# Side-chain swaps in a minibinder against a polyketide cyclase

The target is a polyketide cyclase from Actinomycetes.

Target sequence: MARRSWAAATTSPRSSDTCATTCLPHHEKRGAMPEITTRRTLNVAAQKAWALVSDPSRFAEWNTLHTRWESEPPTSLELGTRVTEVVTIKGVVDRIDFTTTAYDAPRYVQLEGNGSTGSSVQLDFAIDPEGTEACVATLHVVFTSSILFGPLGSIIRKAFRKHLDESLERLNDLLA

Starting minibinder sequence: DKEKDKQYIAGVYFALQLLRDDLNEKDQKKFAEFLKELSKEFEKIFSKYSSFEERKKYTEEYVEKELEKFLKELKKQ

The predicted pose of the binder on its target:
């Protein structure tokens, strides 16, 4: 049975192109939650991309969801790190208390947090090398809330996808 | 209880407001009227039903129905 270690693209011993995008410990949870994955090839070495995405003090440079940290952020997201982020999604502001729940530098980090409205958020950042001068960046979001029903789920998924795609564009432009 | 109601309603409005920024100026005005009508119905639901589970159930049914109608009307234009 596949272990969850796969959810981290970091456990694959082969070249990074064999990773499934959102495989994760479960095919069991049906249907309530928007789950969004976006990915983009970056024309920079993986180490350079990782240094940027894994440093919370640099989130403002590329992450369009990010407004500010509630206090001085650390420079890394090692396992167990706790941070409180003020985020803005299409003009709507929320505060999320995050904890790093998986950390496998220089490839993968997972944060889990709770928003002020009782929702929960899981964020995954992964960097997969493609040779020495390029990599694939993957952003994955799971948003859990009891208010996700009917068309609201689609609205939330669309808003997150737009922000994640824009964030990857800015990341690419910044590193170019 | 009262805290559950506040948290739930805030979440519903949060999700609805995410739609707003995708609308042009004319449709944003229609959306504001739509929200006013939703708020009136929320007050009725919250005065009529005594349990949180009932209030949540009828709120969800109402929002789903009316939002689908609203979205259909926008597409006709």
């Amino acid at each position: 049975m596949a272990r969850r270690s796969w959810a981290a693209a970091t456990t694959s011993p082969r070249s990074s192109d064999t990773c499934a995008t959102t495989c994760l410990p479960h095919h069991e949870k049906r249907g309530a939650m928007p789950e969004i994955t976006t990915r983009r090839t970056l024309n920079v070495a993986a180490q350079k991309a990782w240094a940027l995405v894994s440093d919370p003090s640099r989130f403002a440079e590329w992450n369009t969801l990010h407004t500010r940290w509630e206090s001085e952020p650390p420079t890394s997201l090692e396992l167990g790190t706790r941070v409180t982020e003020v985020v803005t999604i299409k003009g709507v502001v929320d505060r999320i208390d995050f904890t790093t729940t998986a950390y496998d530098a220089p490839r993968y980090v997972q944060l889990e947090g709770n928003g002020s409205t009782g929702s929960s958020v899981q964020l995954d950042f992964a960097i997969d090398p493609e040779g020495t001068e390029a990599c694939v960046a993957t952003l994955h979001v799971v948003f859990t809330s009891s208010i996700l029903f009917g068309p609201l789920g689609s609205i939330i998924r669309k808003a997150f996808r737009k922000h994640l795609d824009e964030s990857l564009e800015r990341l690419n432009d910044l590193l170019a | 209880d009262k805290e559950k109601d506040k948290q739930y309603i805030a979440g519903v409005y949060f999700a609805l407001q995410l739609l707003r920024d995708d609308l042009n100026e004319k449709d944003q005005k229609k959306f504001a009227e739509f929200l006013k009508e939703l708020s009136k119905e929320f007050e009725k639901i919250f005065s009529k039903y005594s349990s949180f589970e009932e209030r949540k159930k009828y709120t969800e049914e109402y929002v789903e129905k009316e939002l689908e109608k609203f979205l259909k009307e926008l597409k006709k234009q």

All structures and changes in binding described here come from a model's prediction of each variant's interface, not from measurement.

## A10Q + G11Y + D22E + L71V

Applied to the starting binder, A10Q + G11Y + D22E + L71V gives a predicted loss. Binder G11 originally grazes target I147 and D22 forms a salt bridge with target K158, while A10 and L71 have no steady partners. The variant cannot be placed reliably. Tyrosine may be too bulky for glycine's place in helix 1, though no swap is isolated.

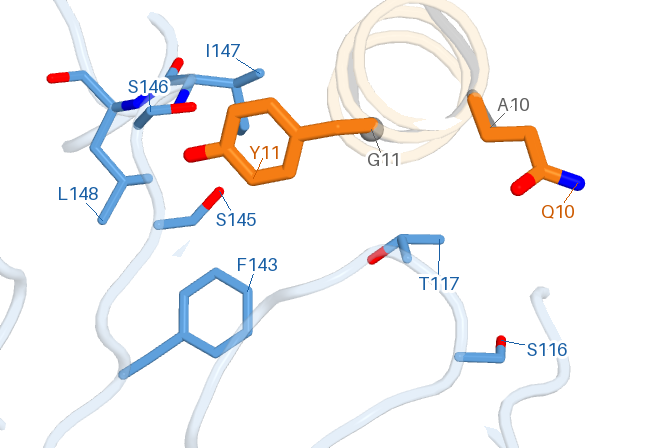
G11Y + A10Q overlaid on the earlier pose near target T117, F143 and I147, with old side chains gray, new ones orange and target residues blue. Dashes in these pictures mark polar contacts in a single prediction; the discussion ignores those that don't recur across predictions.

## F14D + L67Y

Computed binding goes down with F14D + L67Y. In the starting design, F14 on helix 1 rests against target V92, and L67 on helix 3 against target P151. The variant has no dependable pose, plausibly because aspartate brings a charge to a hydrophobic contact.

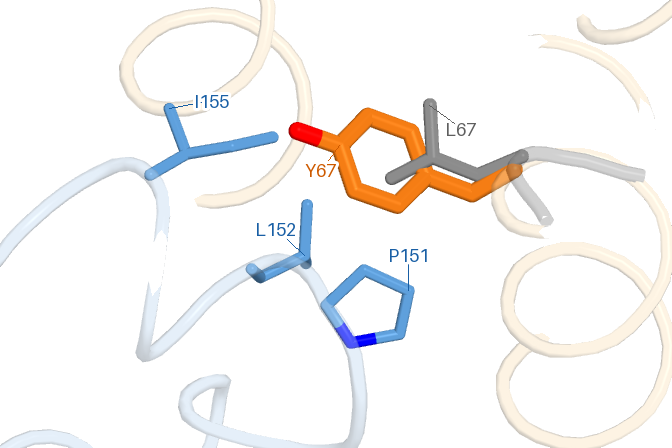
L67Y overlaid on the earlier pose beside target P151, L152 and I155.

## F14D + L19V

F14D + L19V is disfavored by the calculation. Besides losing the aromatic ring next to target V92, the binder shortens the leucine that meets target I155, and its placement becomes uncertain. F14D is the common suspect in two losses, although it never appears alone.

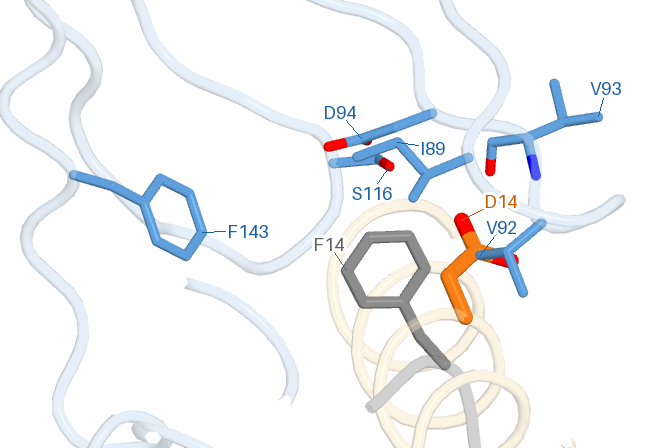
F14D near target I89, V92 and D94.

## E60K + E64N

E60K + E64N leaves predicted affinity about the same. Binder K60 lies against target F149 as glutamate did, suggesting that the contact uses the aliphatic stem common to both. N64 only skims target F149, G150 and P151, whereas E64 rested on P151. The starting design remains the incumbent.

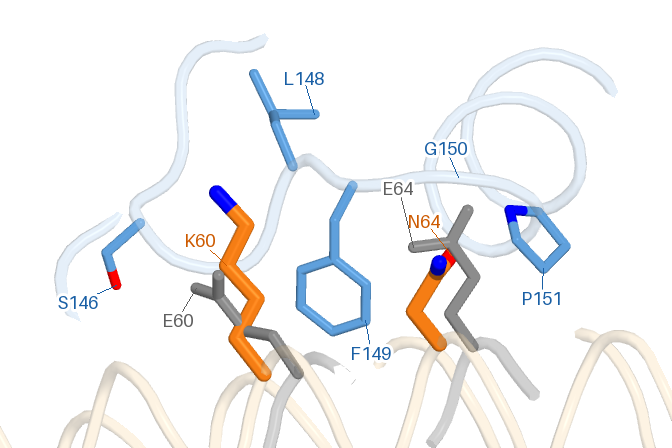
E60K + E64N beside target F149, G150 and P151.

## Q7I + A15W

Q7I + A15W is expected to reduce affinity. Binder Q7 normally meets target T117, and A15 nestles against target L152 and I156. No reliable arrangement emerges for the variant. Tryptophan may overfill a space suited to a methyl group, though the loss of polar Q7 could also matter.

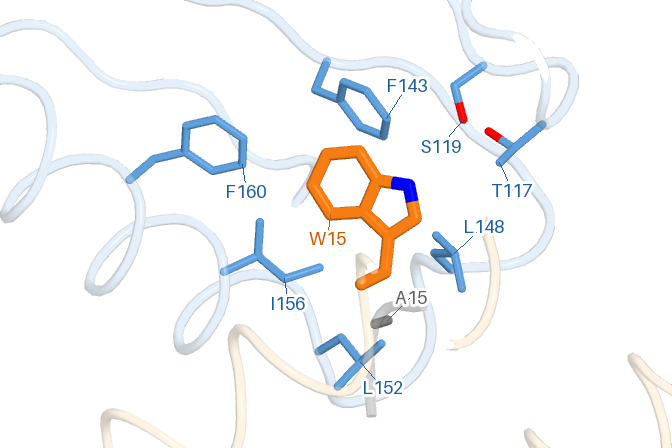
A15W among target L148, L152, I156 and F160.

## V12I + E64T

V12I + E64T brings a predicted gain and becomes the incumbent. Binder V12 only brushed target I147, but isoleucine, one carbon larger, reaches target F149 and L152. T64 keeps the contact with target P151 and adds G150, while binder A15 loses target L152. Better hydrophobic filling at position 12 is a reasonable explanation, but either swap could be responsible.

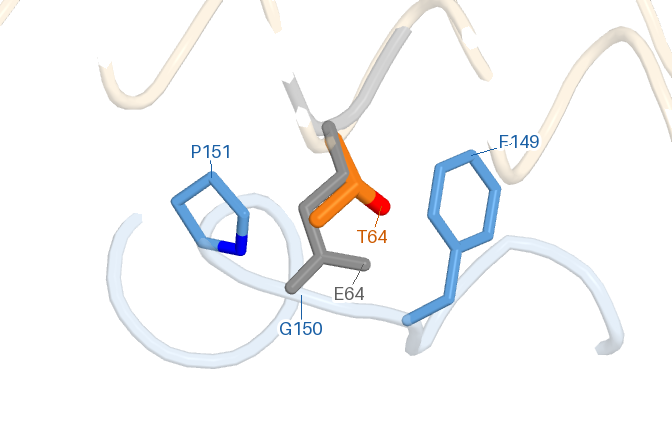
E64T beside target F149, G150 and P151.

## K56R + E68R

Computed binding is essentially unchanged by K56R + E68R, and neither swap is kept. Each arginine does what its predecessor did: R56 grazes target S146 and R68 leans on target P151. Elsewhere, binder Q17 and L18 pick up target V92, and L18 also reaches I156, while D21 loses its salt bridge to target K90. These shifts may offset each other.

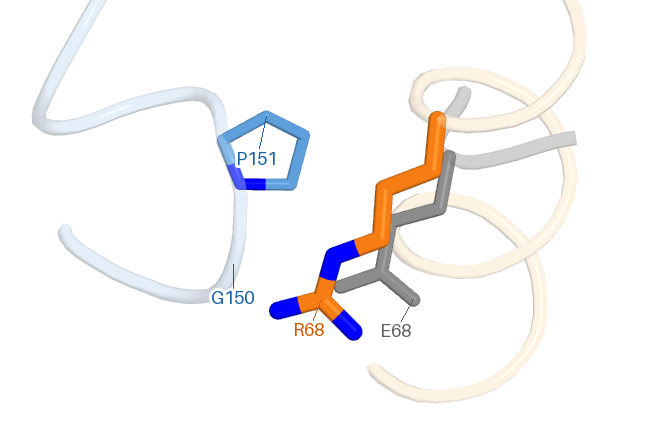
E68R near target G150 and P151.

## L16P + Q17Y + L67S

A large predicted loss follows L16P + Q17Y + L67S. The incumbent's L16 and L67 both cover target L152, L67 also meets P151, and Q17 lightly touches target K90. The variant finds no trustworthy fit. Proline probably disrupts helix 1, while serine removes hydrophobic surface from helix 3.

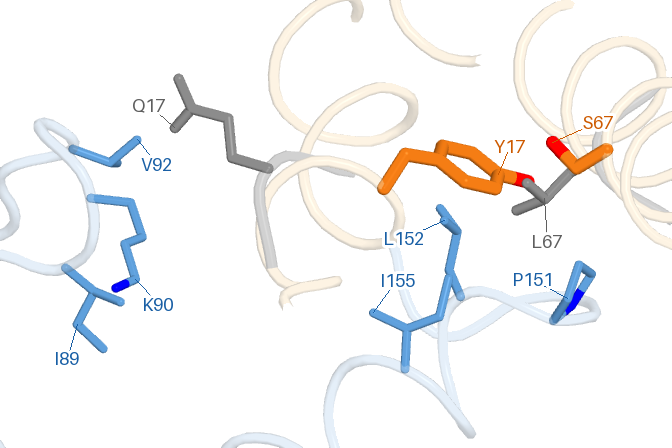
L67S + Q17Y overlaid on the earlier pose near target K90, P151 and L152.

## F14Y + T64V

The calculation disfavors F14Y + T64V. Binder F14 sits against target I89 and V92, and T64 against target G150 and P151. A hydroxyl added beside nonpolar residues could be costly, but the variant's pose is too uncertain for contacts to explain the loss.

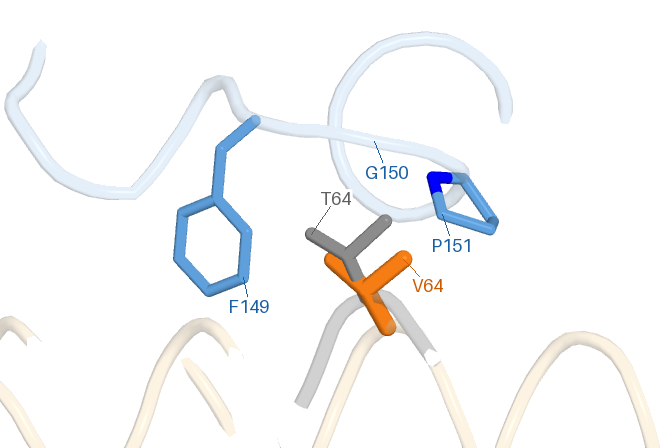
T64V beside target F149, G150 and P151.

## Q7T + I12V + L18R + L67H

With Q7T + I12V + L18R + L67H, computed binding goes down sharply. All four replaced residues touch the target: Q7 at T117, I12 at F149 and L152, L18 at A159, and L67 at P151 and L152. No convincing complex is predicted. Arginine and histidine are probably poor substitutes for leucines facing nonpolar surface, although the other swaps may contribute.

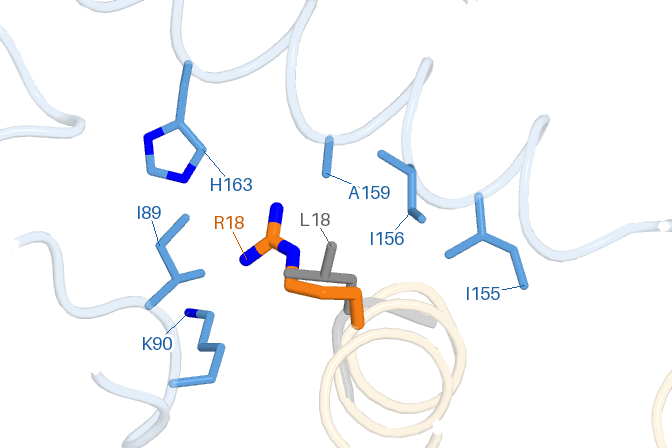
L18R overlaid on the earlier pose near target I89, K90 and A159.

## Y8F + Q17E

Y8F + Q17E is roughly neutral in the calculation and is not carried forward. Binder F8 retains tyrosine's contact with target F149 but loses I147, and E17 grazes target K90 just as glutamine did. Binder A15 and L18 gain target L152 and I156, respectively, and D21 forms a salt bridge with target K162, all without net benefit.

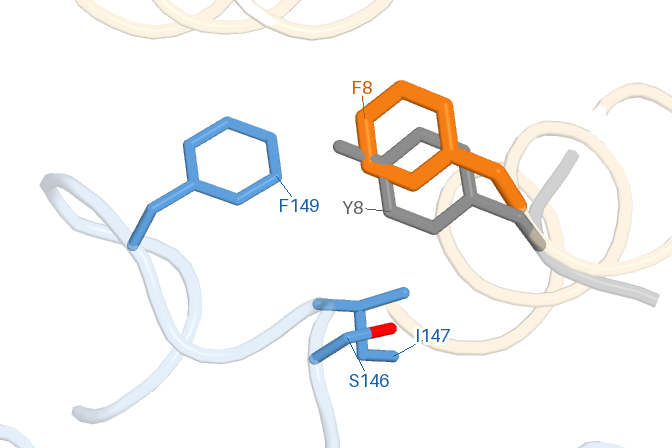
Y8F beside target S146, I147 and F149.

## F14M + Q17E + T64E

F14M + Q17E + T64E is expected to enhance affinity greatly, making this variant the incumbent. Binder M14 keeps the contacts with target I89 and V92, and E17 now settles against target K90, whose charge it complements. The restored E64 meets target F149 and G150 instead of G150 and P151, while binder L16 loses target L152.

Flexible methionine may fit the target's strand residues better than a rigid ring. Q17E made little difference alongside Y8F, which hints that the other swaps or the combination matter here, but their shares cannot be separated.

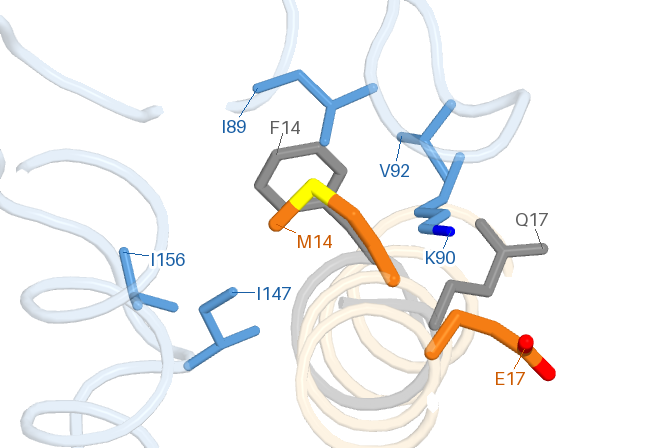
F14M + Q17E near target I89, K90 and V92.

## F31L + E33K + E60K + E68D

Computed binding goes up with F31L + E33K + E60K + E68D, and all four swaps are kept. Binder positions 31 and 33, on helix 2, make no steady target contact before or after. K60 stays against target F149, and the shorter D68 retains only a glancing contact with target P151.

Binder A15 gains target L152, but Y8 and I12 lose target F149, and L71 loses target P151. These contacts do not explain the gain, and E60K was earlier part of a neutral pair.

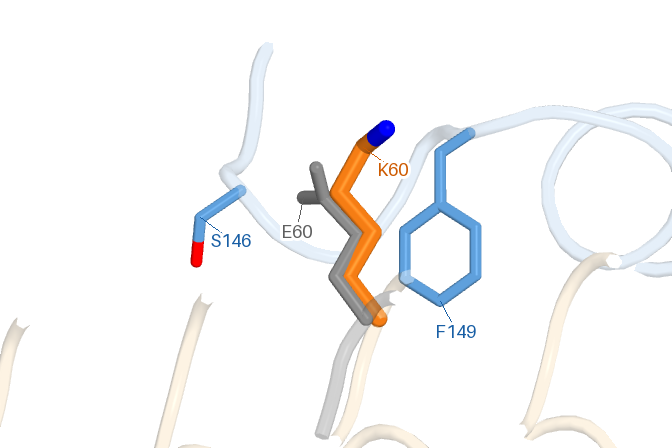
E60K beside target S146 and F149.

## Q7T + K60M

Q7T + K60M produces a large predicted loss. Binder T7 still meets target T117, but position 60 shifts from target F149 to I147. Binder Y8 loses target S146 and I147, and I12 loses target L152, which binder V63 now touches. Methionine may displace Y8 from the target loop, although Q7T also appeared in an earlier large loss.

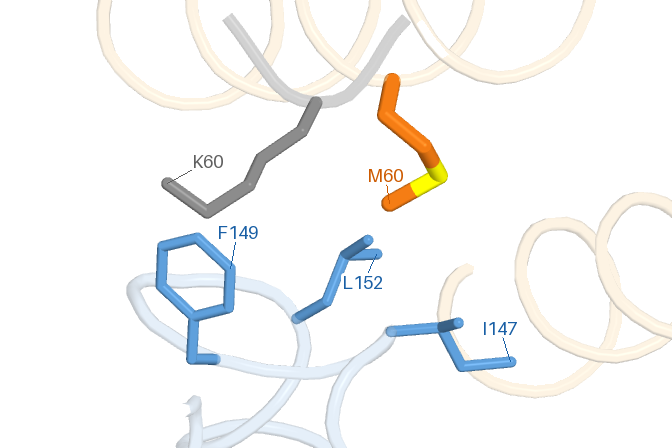
K60M near target I147, F149 and L152.

## Y8F + M14F + K60R

Y8F + M14F + K60R is strongly disfavored by the calculation. Binder F8 keeps target I147 but trades S146 for F149, F14 keeps target I89 and V92 but loses K90, and R60 stays on target F149. Binder L18 exchanges target K90 for I156, A15 loses target L152, and L71 regains target P151. Since Y8F was tolerated earlier, the result fits a preference for methionine at position 14, without proving it.

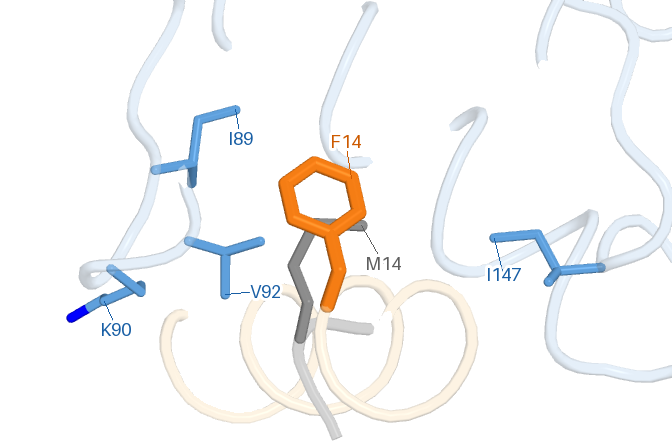
M14F near target I89, K90 and V92.

## The resulting design and what the target favors

The best design overall carries V12I + F14M + Q17E + F31L + E33K + E60K + E68D, with position 64 back at glutamate. It shows a large predicted gain over the start and a confidently modelled interface.

Final sequence: DKEKDKQYIAGIYMALELLRDDLNEKDQKKLAKFLKELSKEFEKIFSKYSSFEERKKYTKEYVEKELDKFLKELKKQ

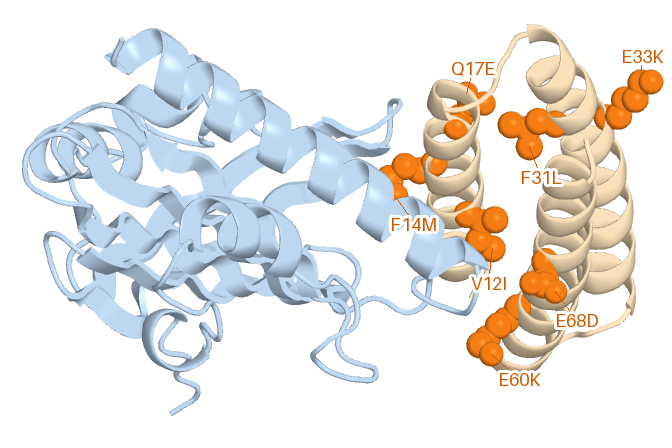
The final complex, with the target pale blue, the binder pale orange and side chains that differ from the start as orange spheres.

The predictions favor a largely aliphatic face on binder helix 1. I12, a small A15, L16 and L19 cover target L152, I155 and I156, while a flexible M14 and L18 meet the region around target I89 and K90. At one end, binder Q7 touches target T117 and aromatic Y8 lies on target S146 and I147. At the other, acidic side chains face the target's lysines: E17 and D21 at K90, and D22 at K158 and K162.

On helix 3, the favored arrangement sets V63 and the long, charged K60 and E64 against target F149, with hydrophobic L67 spanning target P151, L152 and I155.

Because every variant combines swaps, what to avoid is an inference. The predictions weigh against bulky residues at binder positions 11 and 15, proline within helix 1, aspartate at 14, arginine at 18, polar replacements for L67, and threonine at 7 together with methionine at 60.